User: How can a nanobody complement a surface where acidic and basic side chains lie close together, with exposed tyrosines among them? The target is an HTH domain protein from Halobacteria.

Target: MSAELHRNDPTRTTQRDTATPGDCEAVLAALEDPDCRALLEATTDEALTAQELTERCDIPRSTTYRKVEQLTDAGLLEERVRISTNGKHASEYRRTFDDVTISLCESEGVTVGISRATASPATGD

Starting nanobody: QLQLVESGGGLVQAGGSMRLSCAASRNIVDSRIGWHRQAPGKQRELVAKISFGRENYADSVKGRFTISRDNTKNTVYLQMNSLKVEDTAVYYCAARNYDDDEMYWGQGTQVTVSS

The predicted pose of the binder on its target:
């Protein structure tokens, strides 16, 4: 009888995409805020407009609009233009990252990195 | 109801500079204001915006482009320096009230950067 001390299965390449330096204060402020976290979770796998986010996250409308701009400015959301069937254009937002890394470095103090996993999963699920 | 009219586009050599202007038909103080661009065969992308008093830029133009506005003239500007061939696109002025999803768009102005 031997203890399975070793991972027999995870041969998965643990690859962090190139981490982009983030604005530490802006990223930390966003992650501390429950509304911002809800917005980030809702946009993990799909791009949504601010109106859709307001309804889905049950966040007041004016708060949603302000916080999606805050998150975009912090680099945590990506904004794209959605073209609807009637020719109207609205902004839609999608989370830019899979991981945020917070590090304490001797020379730089607290830093943040924003990264995506390199896997490009089939657009399926 | 809000009308936006761009001007200032044209042909410029790589490394050159160009300034776009966007005249709004009414007060835009309570609006997020921005410039988008669409290159042939590509989707329209945000280039620069002023939102809640903050300027923000796409990574591809940071340090080269500057957005500004003059509220007394209801005009938005995009100063483009160190232009590259890949900046070639139709540039659109856009505005959205802070509490509304709908974007108001100008007609677009062509910017062509030749090498």
């Amino acid at each position: 009888m031997s203890a399975e001390l070793h991972r027999n299965d995870p041969t998965r390449t643990t690859q962090r995409d190139t981490a982009t330096p983030g604005d530490c204060e802006a990223v930390l402020a966003a992650l501390e805020d429950p509304d911002c976290r809800a917005l980030l979770e809702a946009t993990t796998d799909e791009a949504l407009t601010a109106q859709e986010l307001t309804e889905r996250c049950d966040i007041p409308r004016s708060t949603t609009y302000r916080k999606v701009e805050q998150l975009t400015d912090a680099g945590l959301l990506e904004e794209r233009v959605r073209i609807s069937t009637n020719g109207k254009h609205a902004s839609e937002y999608r989370r830019t990252f899979d991981d945020v890394t917070i590090s304490l470095c001797e020379s730089e103090g607290v830093t943040v990195g924003i990264s995506r996993a390199t896997a490009s999963p089939a657009t399926g699920d | 109801q809000l009308q936006l009219v761009e001007s200032g586009g044209g042909l410029v050599q790589a490394g050159g500079s160009m300034r776009l202007s966007c005249a709004a038909s009414r007060n835009i103080v309570d609006s997020r204001i921005g410039w988008h661009r669409q290159a042939p065969g590509k989707q329209r992308e945000l280039v620069a915006k002023i939102s809640f008093g903050r300027e923000n830029y796409a990574d591809s133009v940071k340090g080269r482009f500057t957005i500004s506005r003059d509220n007394t003239k209801n005009t938005v500007y995009l100063q483009m320096n160190s232009l590259k061939v890949e900046d070639t696109a139709v540039y659109y002025c856009a505005a959205r009230n802070y509490d509304d999803d709908e974007m108001y768009w100008g007609q677009g102005t062509q910017v062509t950067v030749s090498s």

Reply: It must repay the cost of stripping water from those groups without bringing like charges together. All structures and effects on binding discussed here are computed, not measured. Numbering runs sequentially along each chain and follows no antibody scheme.

User: The starting nanobody is our first working design. What does D to G at position 101, in CDR3, do?

Reply: It ranks lower. Binder D101 hydrogen-bonds to target T49, Y65 and the Q51 backbone, and rests against Q51 and Y65. Glycine has no side chain to do this, a likely cause, though the variant has no reliable pose.

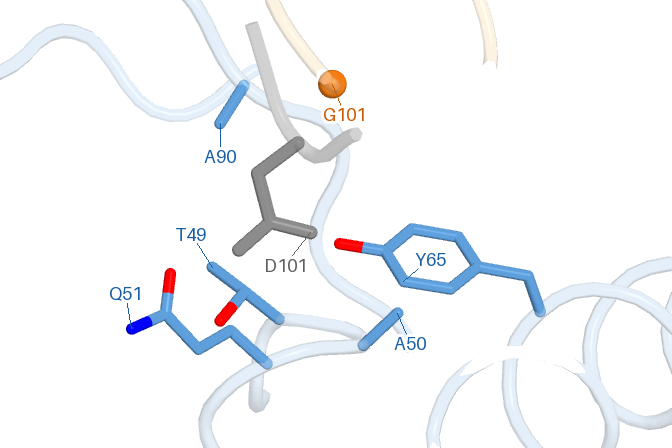
D to G at position 101, overlaid on the earlier pose near target T49, Q51 and Y65, with the old side chain gray, the new residue orange and the target blue. Dashes in these pictures mark polar contacts in a single prediction; a bond that most other predictions lack is treated as absent in the text.

User: What about S to V at position 51 and F to Y at position 52, in CDR2, with D to A at position 101?

Reply: That ranks far lower. Binder S51 hydrogen-bonds to target E69, and binder F52 lies against target R66 and E69. Alanine also removes the carboxylate at 101. The new contacts are uncertain, and no single substitution can be blamed.

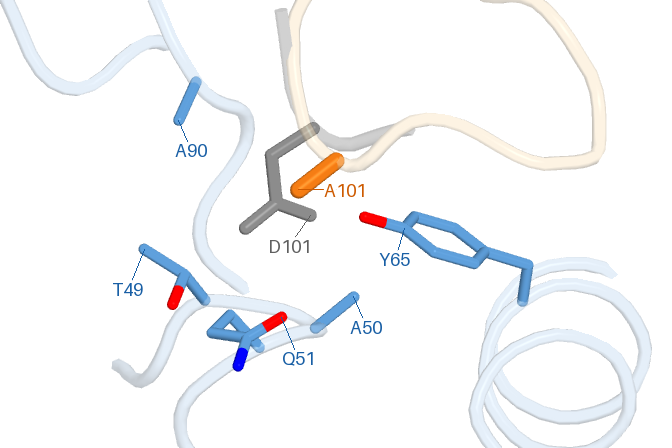
D to A at position 101, near target T49, Q51 and Y65.

User: And R to Y at position 32 in CDR1, with Y to F at position 98 and D to G at position 100 in CDR3?

Reply: The combination is predicted to be harmful. Binder R32 forms salt bridges with target E69 and E79, while binder Y98 and D100 only graze the surface. Losing the positive charge may matter, but this round neither isolates it nor yields a dependable structure.

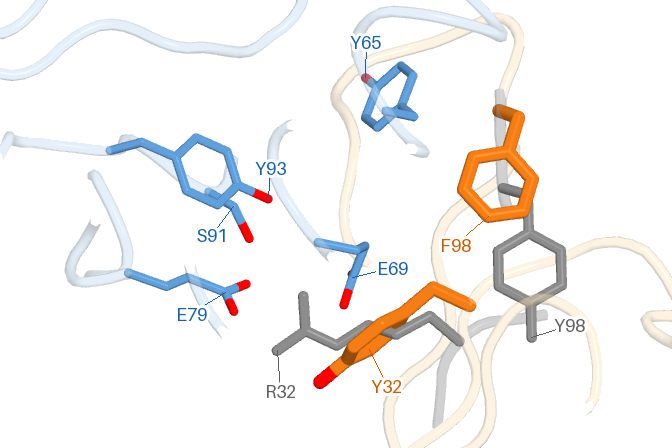
R to Y at position 32 and Y to F at position 98, near target Y65, E69 and E79.

User: How does S to V at position 51 fare alone?

Reply: It ranks lower. Valine lacks the hydroxyl that bonds to target E69, which probably matters with these neighboring residues. Its own placement is unclear.

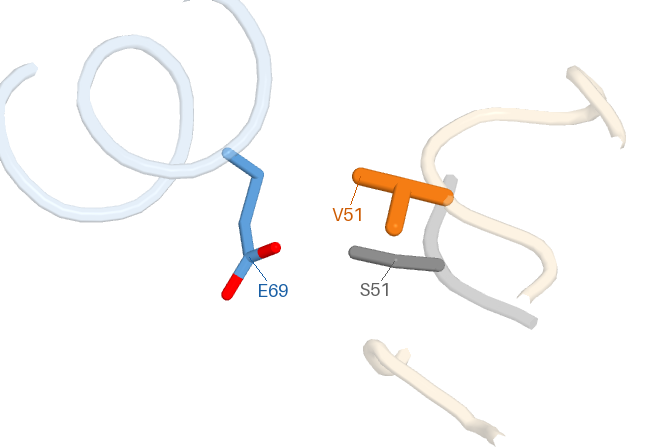
S to V at position 51, beside target E69.

User: And S to N at position 51?

Reply: This is predicted to destabilize the complex, with no trustworthy pose. Asparagine can donate hydrogen bonds, but may not fit where serine reaches target E69.

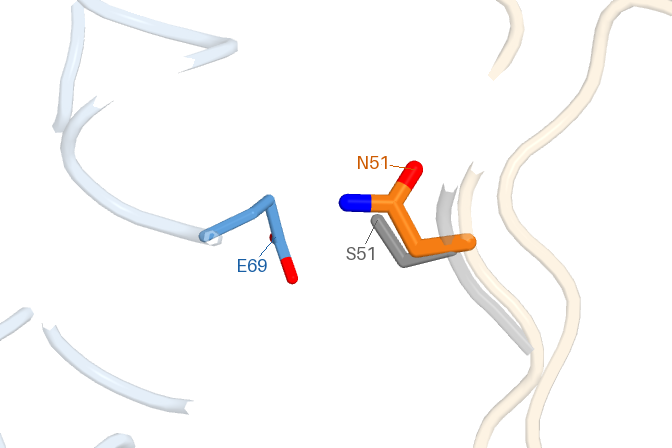
S to N at position 51, overlaid on the earlier pose beside target E69.

User: What happens with D to T at position 101?

Reply: The design ranks lower, and its geometry is unresolved. Threonine is polar but neutral and branched, so it may not reproduce aspartate's hydrogen bonds to target T49, Q51 and Y65.

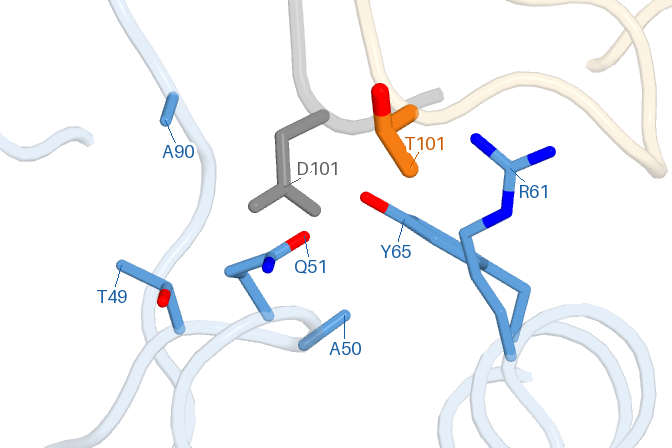
D to T at position 101, near target T49, Q51 and Y65.

User: R to T at position 32?

Reply: It is predicted to be harmful. No clear pose emerges, but a short, neutral side chain cannot replace the salt bridges to target E69 and E79.

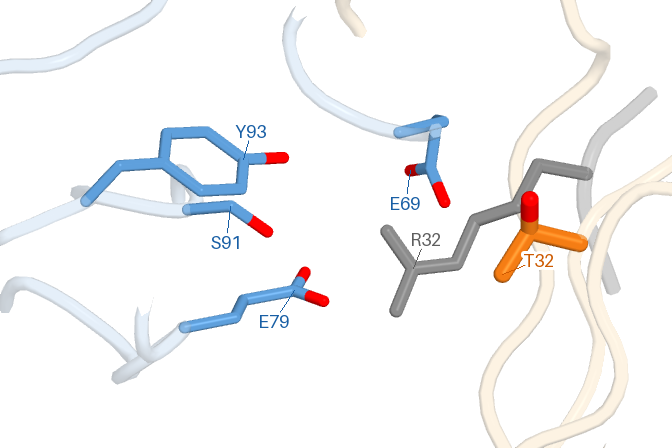
R to T at position 32, near target E69 and E79.

User: What of R to N at position 96, in CDR3?

Reply: It ranks lower. Binder R96 pairs with target E69 and hydrogen-bonds to target Y93. Asparagine may be too small to span this space, though its contacts cannot be assigned.

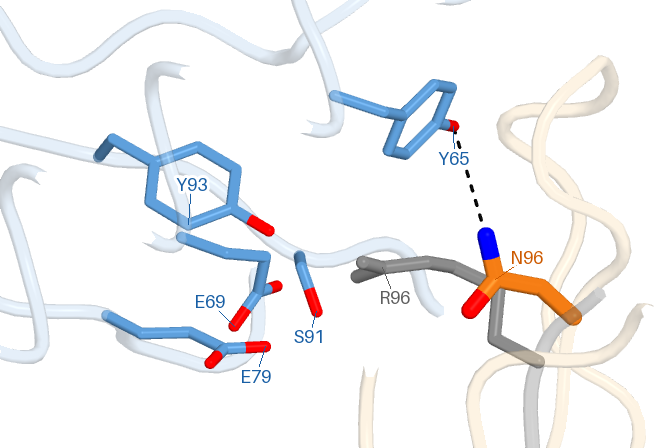
R to N at position 96, near target E69, E79 and Y93.

User: And D to E at position 99, also in CDR3?

Reply: It is predicted to be harmless, ranking about the same. Either residue hydrogen-bonds to target R61 through its own backbone, which may explain the tolerance. The working design remains the starting sequence.

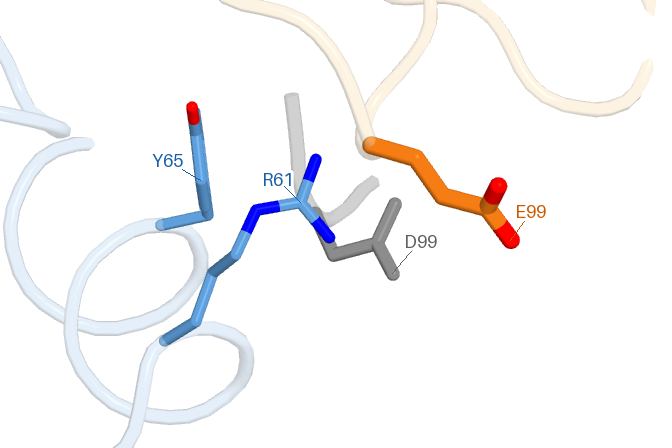
D to E at position 99, near target R61 and Y65.

User: Take three CDR2 substitutions: S to V at position 51, F to Y at position 52 and R to Y at position 54. What follows?

Reply: Together they rank higher and enter the working design. Binder R54 only brushes target D73, whereas Y54 lies across target R66, E69, Q70 and D73 and hydrogen-bonds to D73. Binder V51 gives up serine's hydrogen bond and nestles against target Y65 and E69. Binder Y52 covers target S62, Y65 and R66, leaving E69.

The pose shifts too. Binder D30 gains a salt bridge to target R61, and binder R96 one to target E79, while binder D99 loses its bond to target R61 and binder D101 leaves target Y65. Since valine alone ranks lower, its effect seems to depend on context, and the credit belongs to the group.

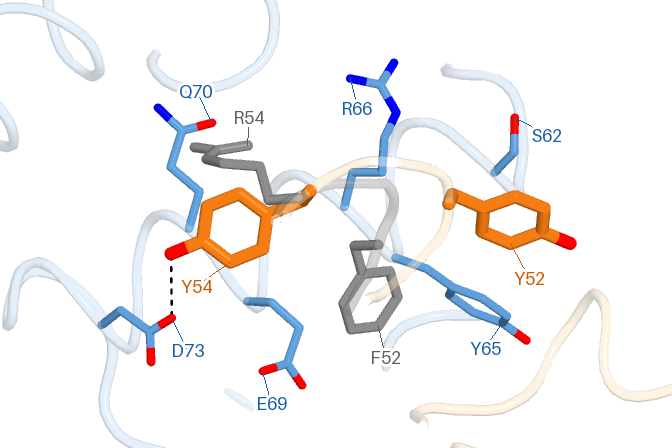
R to Y at position 54 and F to Y at position 52, with the old binder overlaid on the new pose near target S62, R66 and D73.

User: From there, what about N to Y at position 56 in CDR2, R to L at position 96 and D to G at position 101?

Reply: They rank far lower, without a credible pose. In the working design, binder N56 touches target D73, binder R96 bonds to target E79 and S91, and binder D101 scarcely reaches target H89. The individual effects cannot be separated.

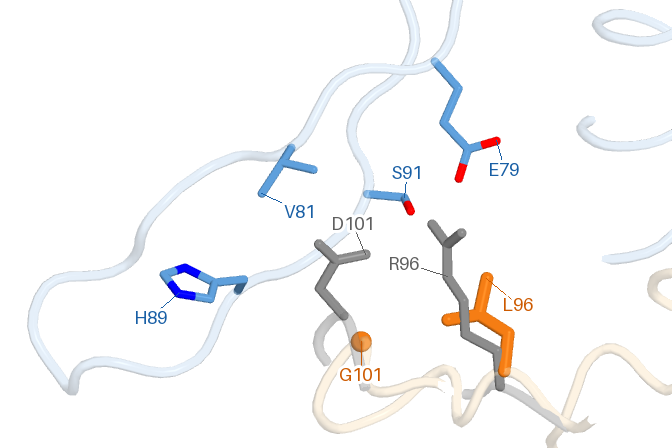
D to G at position 101 and R to L at position 96, overlaid on the earlier pose near target E79, H89 and S91.

User: Y to R at position 52?

Reply: This is predicted to destabilize the complex greatly. The tyrosine sits against target S62, Y65 and R66. Arginine's placement is uncertain, but it removes the ring and could repel target R66.

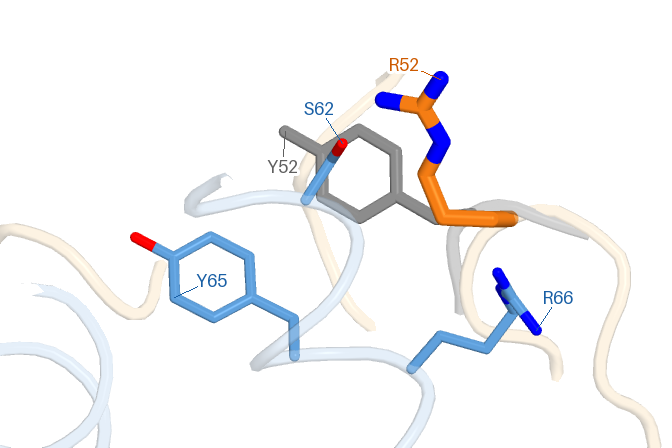
Y to R at position 52, near target S62, Y65 and R66.

User: How about Y to H at position 54?

Reply: It ranks far lower and cannot be placed reliably. The smaller ring probably cannot both cover the target helix from R66 to D73 and hydrogen-bond to D73 as tyrosine does.

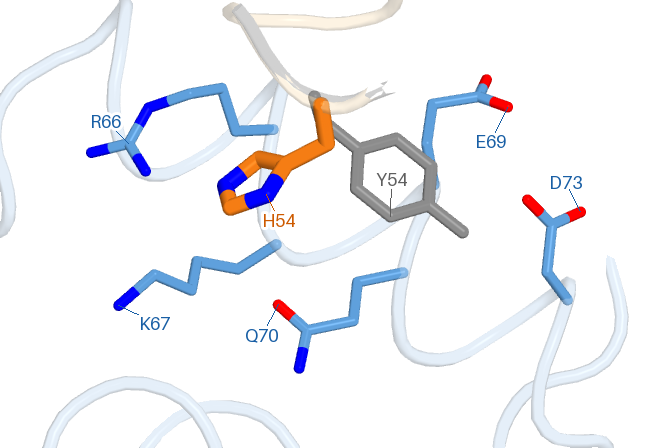
Y to H at position 54, overlaid on the earlier pose near target R66, Q70 and D73.

User: And D to V at position 30, in CDR1?

Reply: It is predicted to be very harmful. Valine cannot keep the salt bridge to target R61, a plausible cause, although the new arrangement is unresolved.

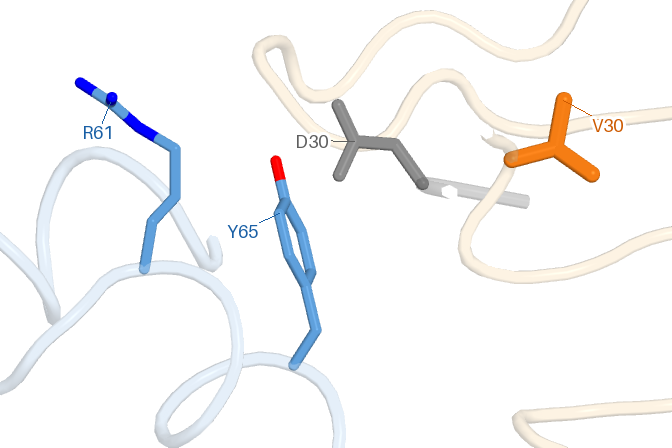
D to V at position 30, near target R61 and Y65.

User: What does G to D at position 53, in CDR2, do?

Reply: It is predicted to stabilize the complex and joins the working design. Glycine has no steady contact, whereas aspartate forms a salt bridge with target R66, apparently complementing a charge beside the binder's tyrosines. Binder K49 also gains packing against target E69.

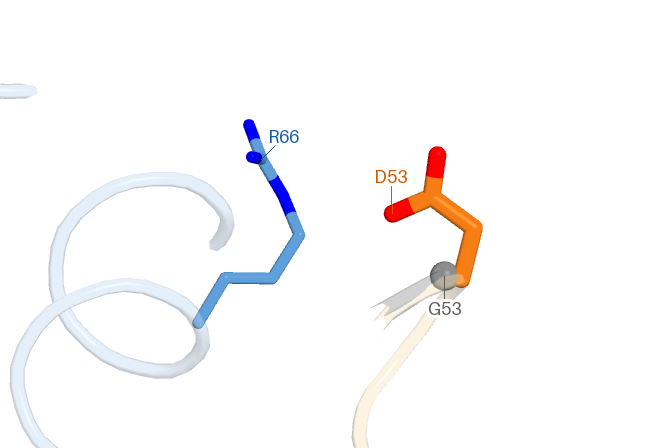
G to D at position 53, beside target R66.

User: R to Y at position 96?

Reply: This ranks higher and is carried forward. Arginine's salt bridges to target E69 and E79 and hydrogen bonds to S91 and Y93 give way to a tyrosine resting on target A90 and S91 and bonding to the S91 backbone. Binder D100 gains a backbone hydrogen bond to target K88, while binder K49 loses its new packing. Tyrosine's fit against the strand may offset the lost charge in a way asparagine, in the earlier design, does not.

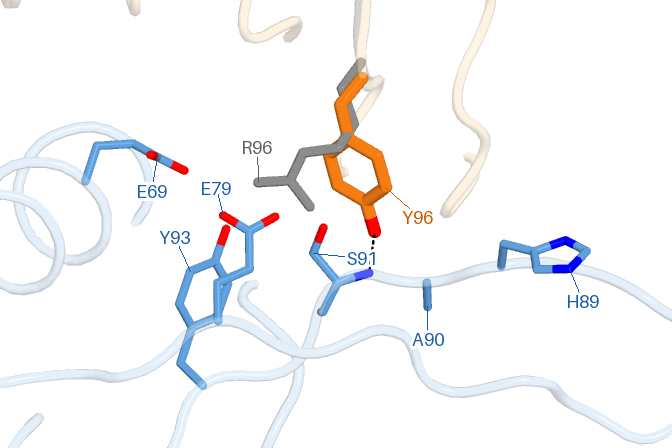
R to Y at position 96, near target E79, A90 and S91.

User: What about D to Q at position 30, K to E at position 49 in CDR2 and D to W at position 101?

Reply: The set ranks far lower, with no dependable pose. Binder D30 pairs with target R61, binder K49 pairs with target E69 and D73, and binder D101 touches target A90. Lost salt bridges, repulsion between acids and added bulk could each contribute.

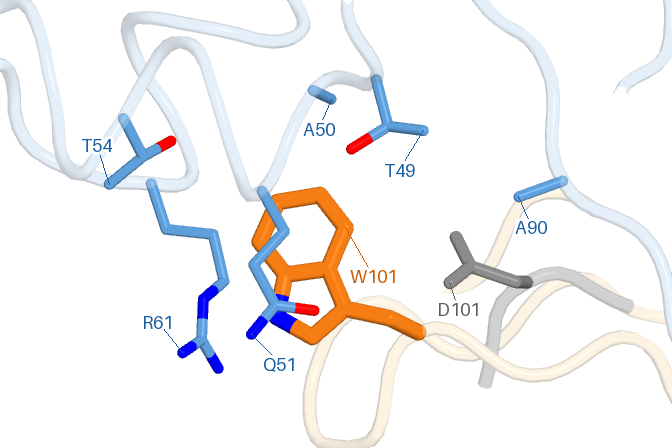
D to W at position 101, near target T49, Q51 and A90.

User: And D to E at position 99 in this working design?

Reply: Its rank is essentially unchanged, so aspartate stays. Both acids form a salt bridge with target R61 and a hydrogen bond with Y65. Glutamate trades a backbone hydrogen bond to target Q51 for packing against R61.

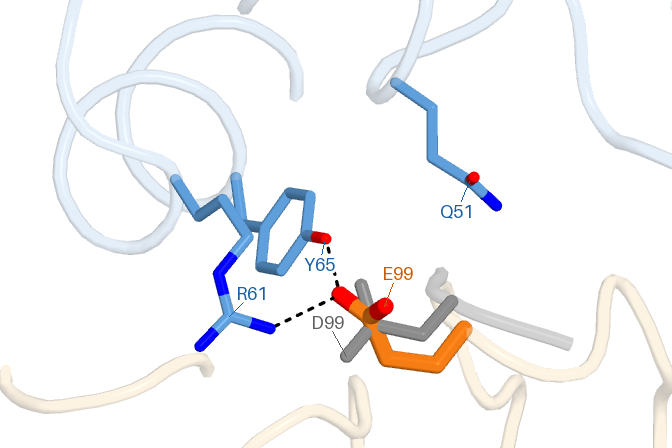
D to E at position 99, near target Q51, R61 and Y65.

User: Which design is best overall, and what does this target want?

Reply: The best carries V51, Y52, D53, Y54 and Y96. It ranks far higher than the start, with a confidently predicted interface.

Final nanobody: QLQLVESGGGLVQAGGSMRLSCAASRNIVDSRIGWHRQAPGKQRELVAKIVYDYENYADSVKGRFTISRDNTKNTVYLQMNSLKVEDTAVYYCAAYNYDDDEMYWGQGTQVTVSS

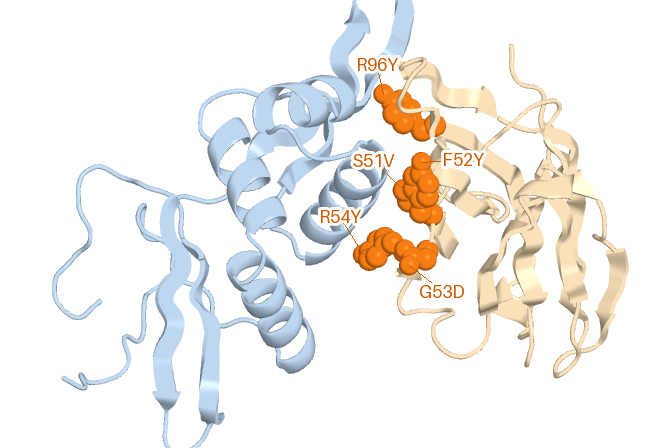
The final complex, with the target pale blue, the binder pale orange and side chains that differ from the start as orange spheres.

The predictions favor matching charge locally. Binder R32 and K49 face the target's acidic E69, D73 and E79 patch, binder D30 and either acid at 99 meet target R61, and binder D53 meets target R66. They also favor tyrosines at binder positions 52 and 54, together with V51, against the target helix, and at 96 against the strand.

They disfavor neutralizing binder positions 30 or 32, putting arginine at 52, or shrinking 54 to histidine or 96 to asparagine. In the starting pose they prefer binder S51 and D101 to each single replacement tried, but contacts at both positions change when the pose shifts, so each side chain is best judged alongside its neighbors.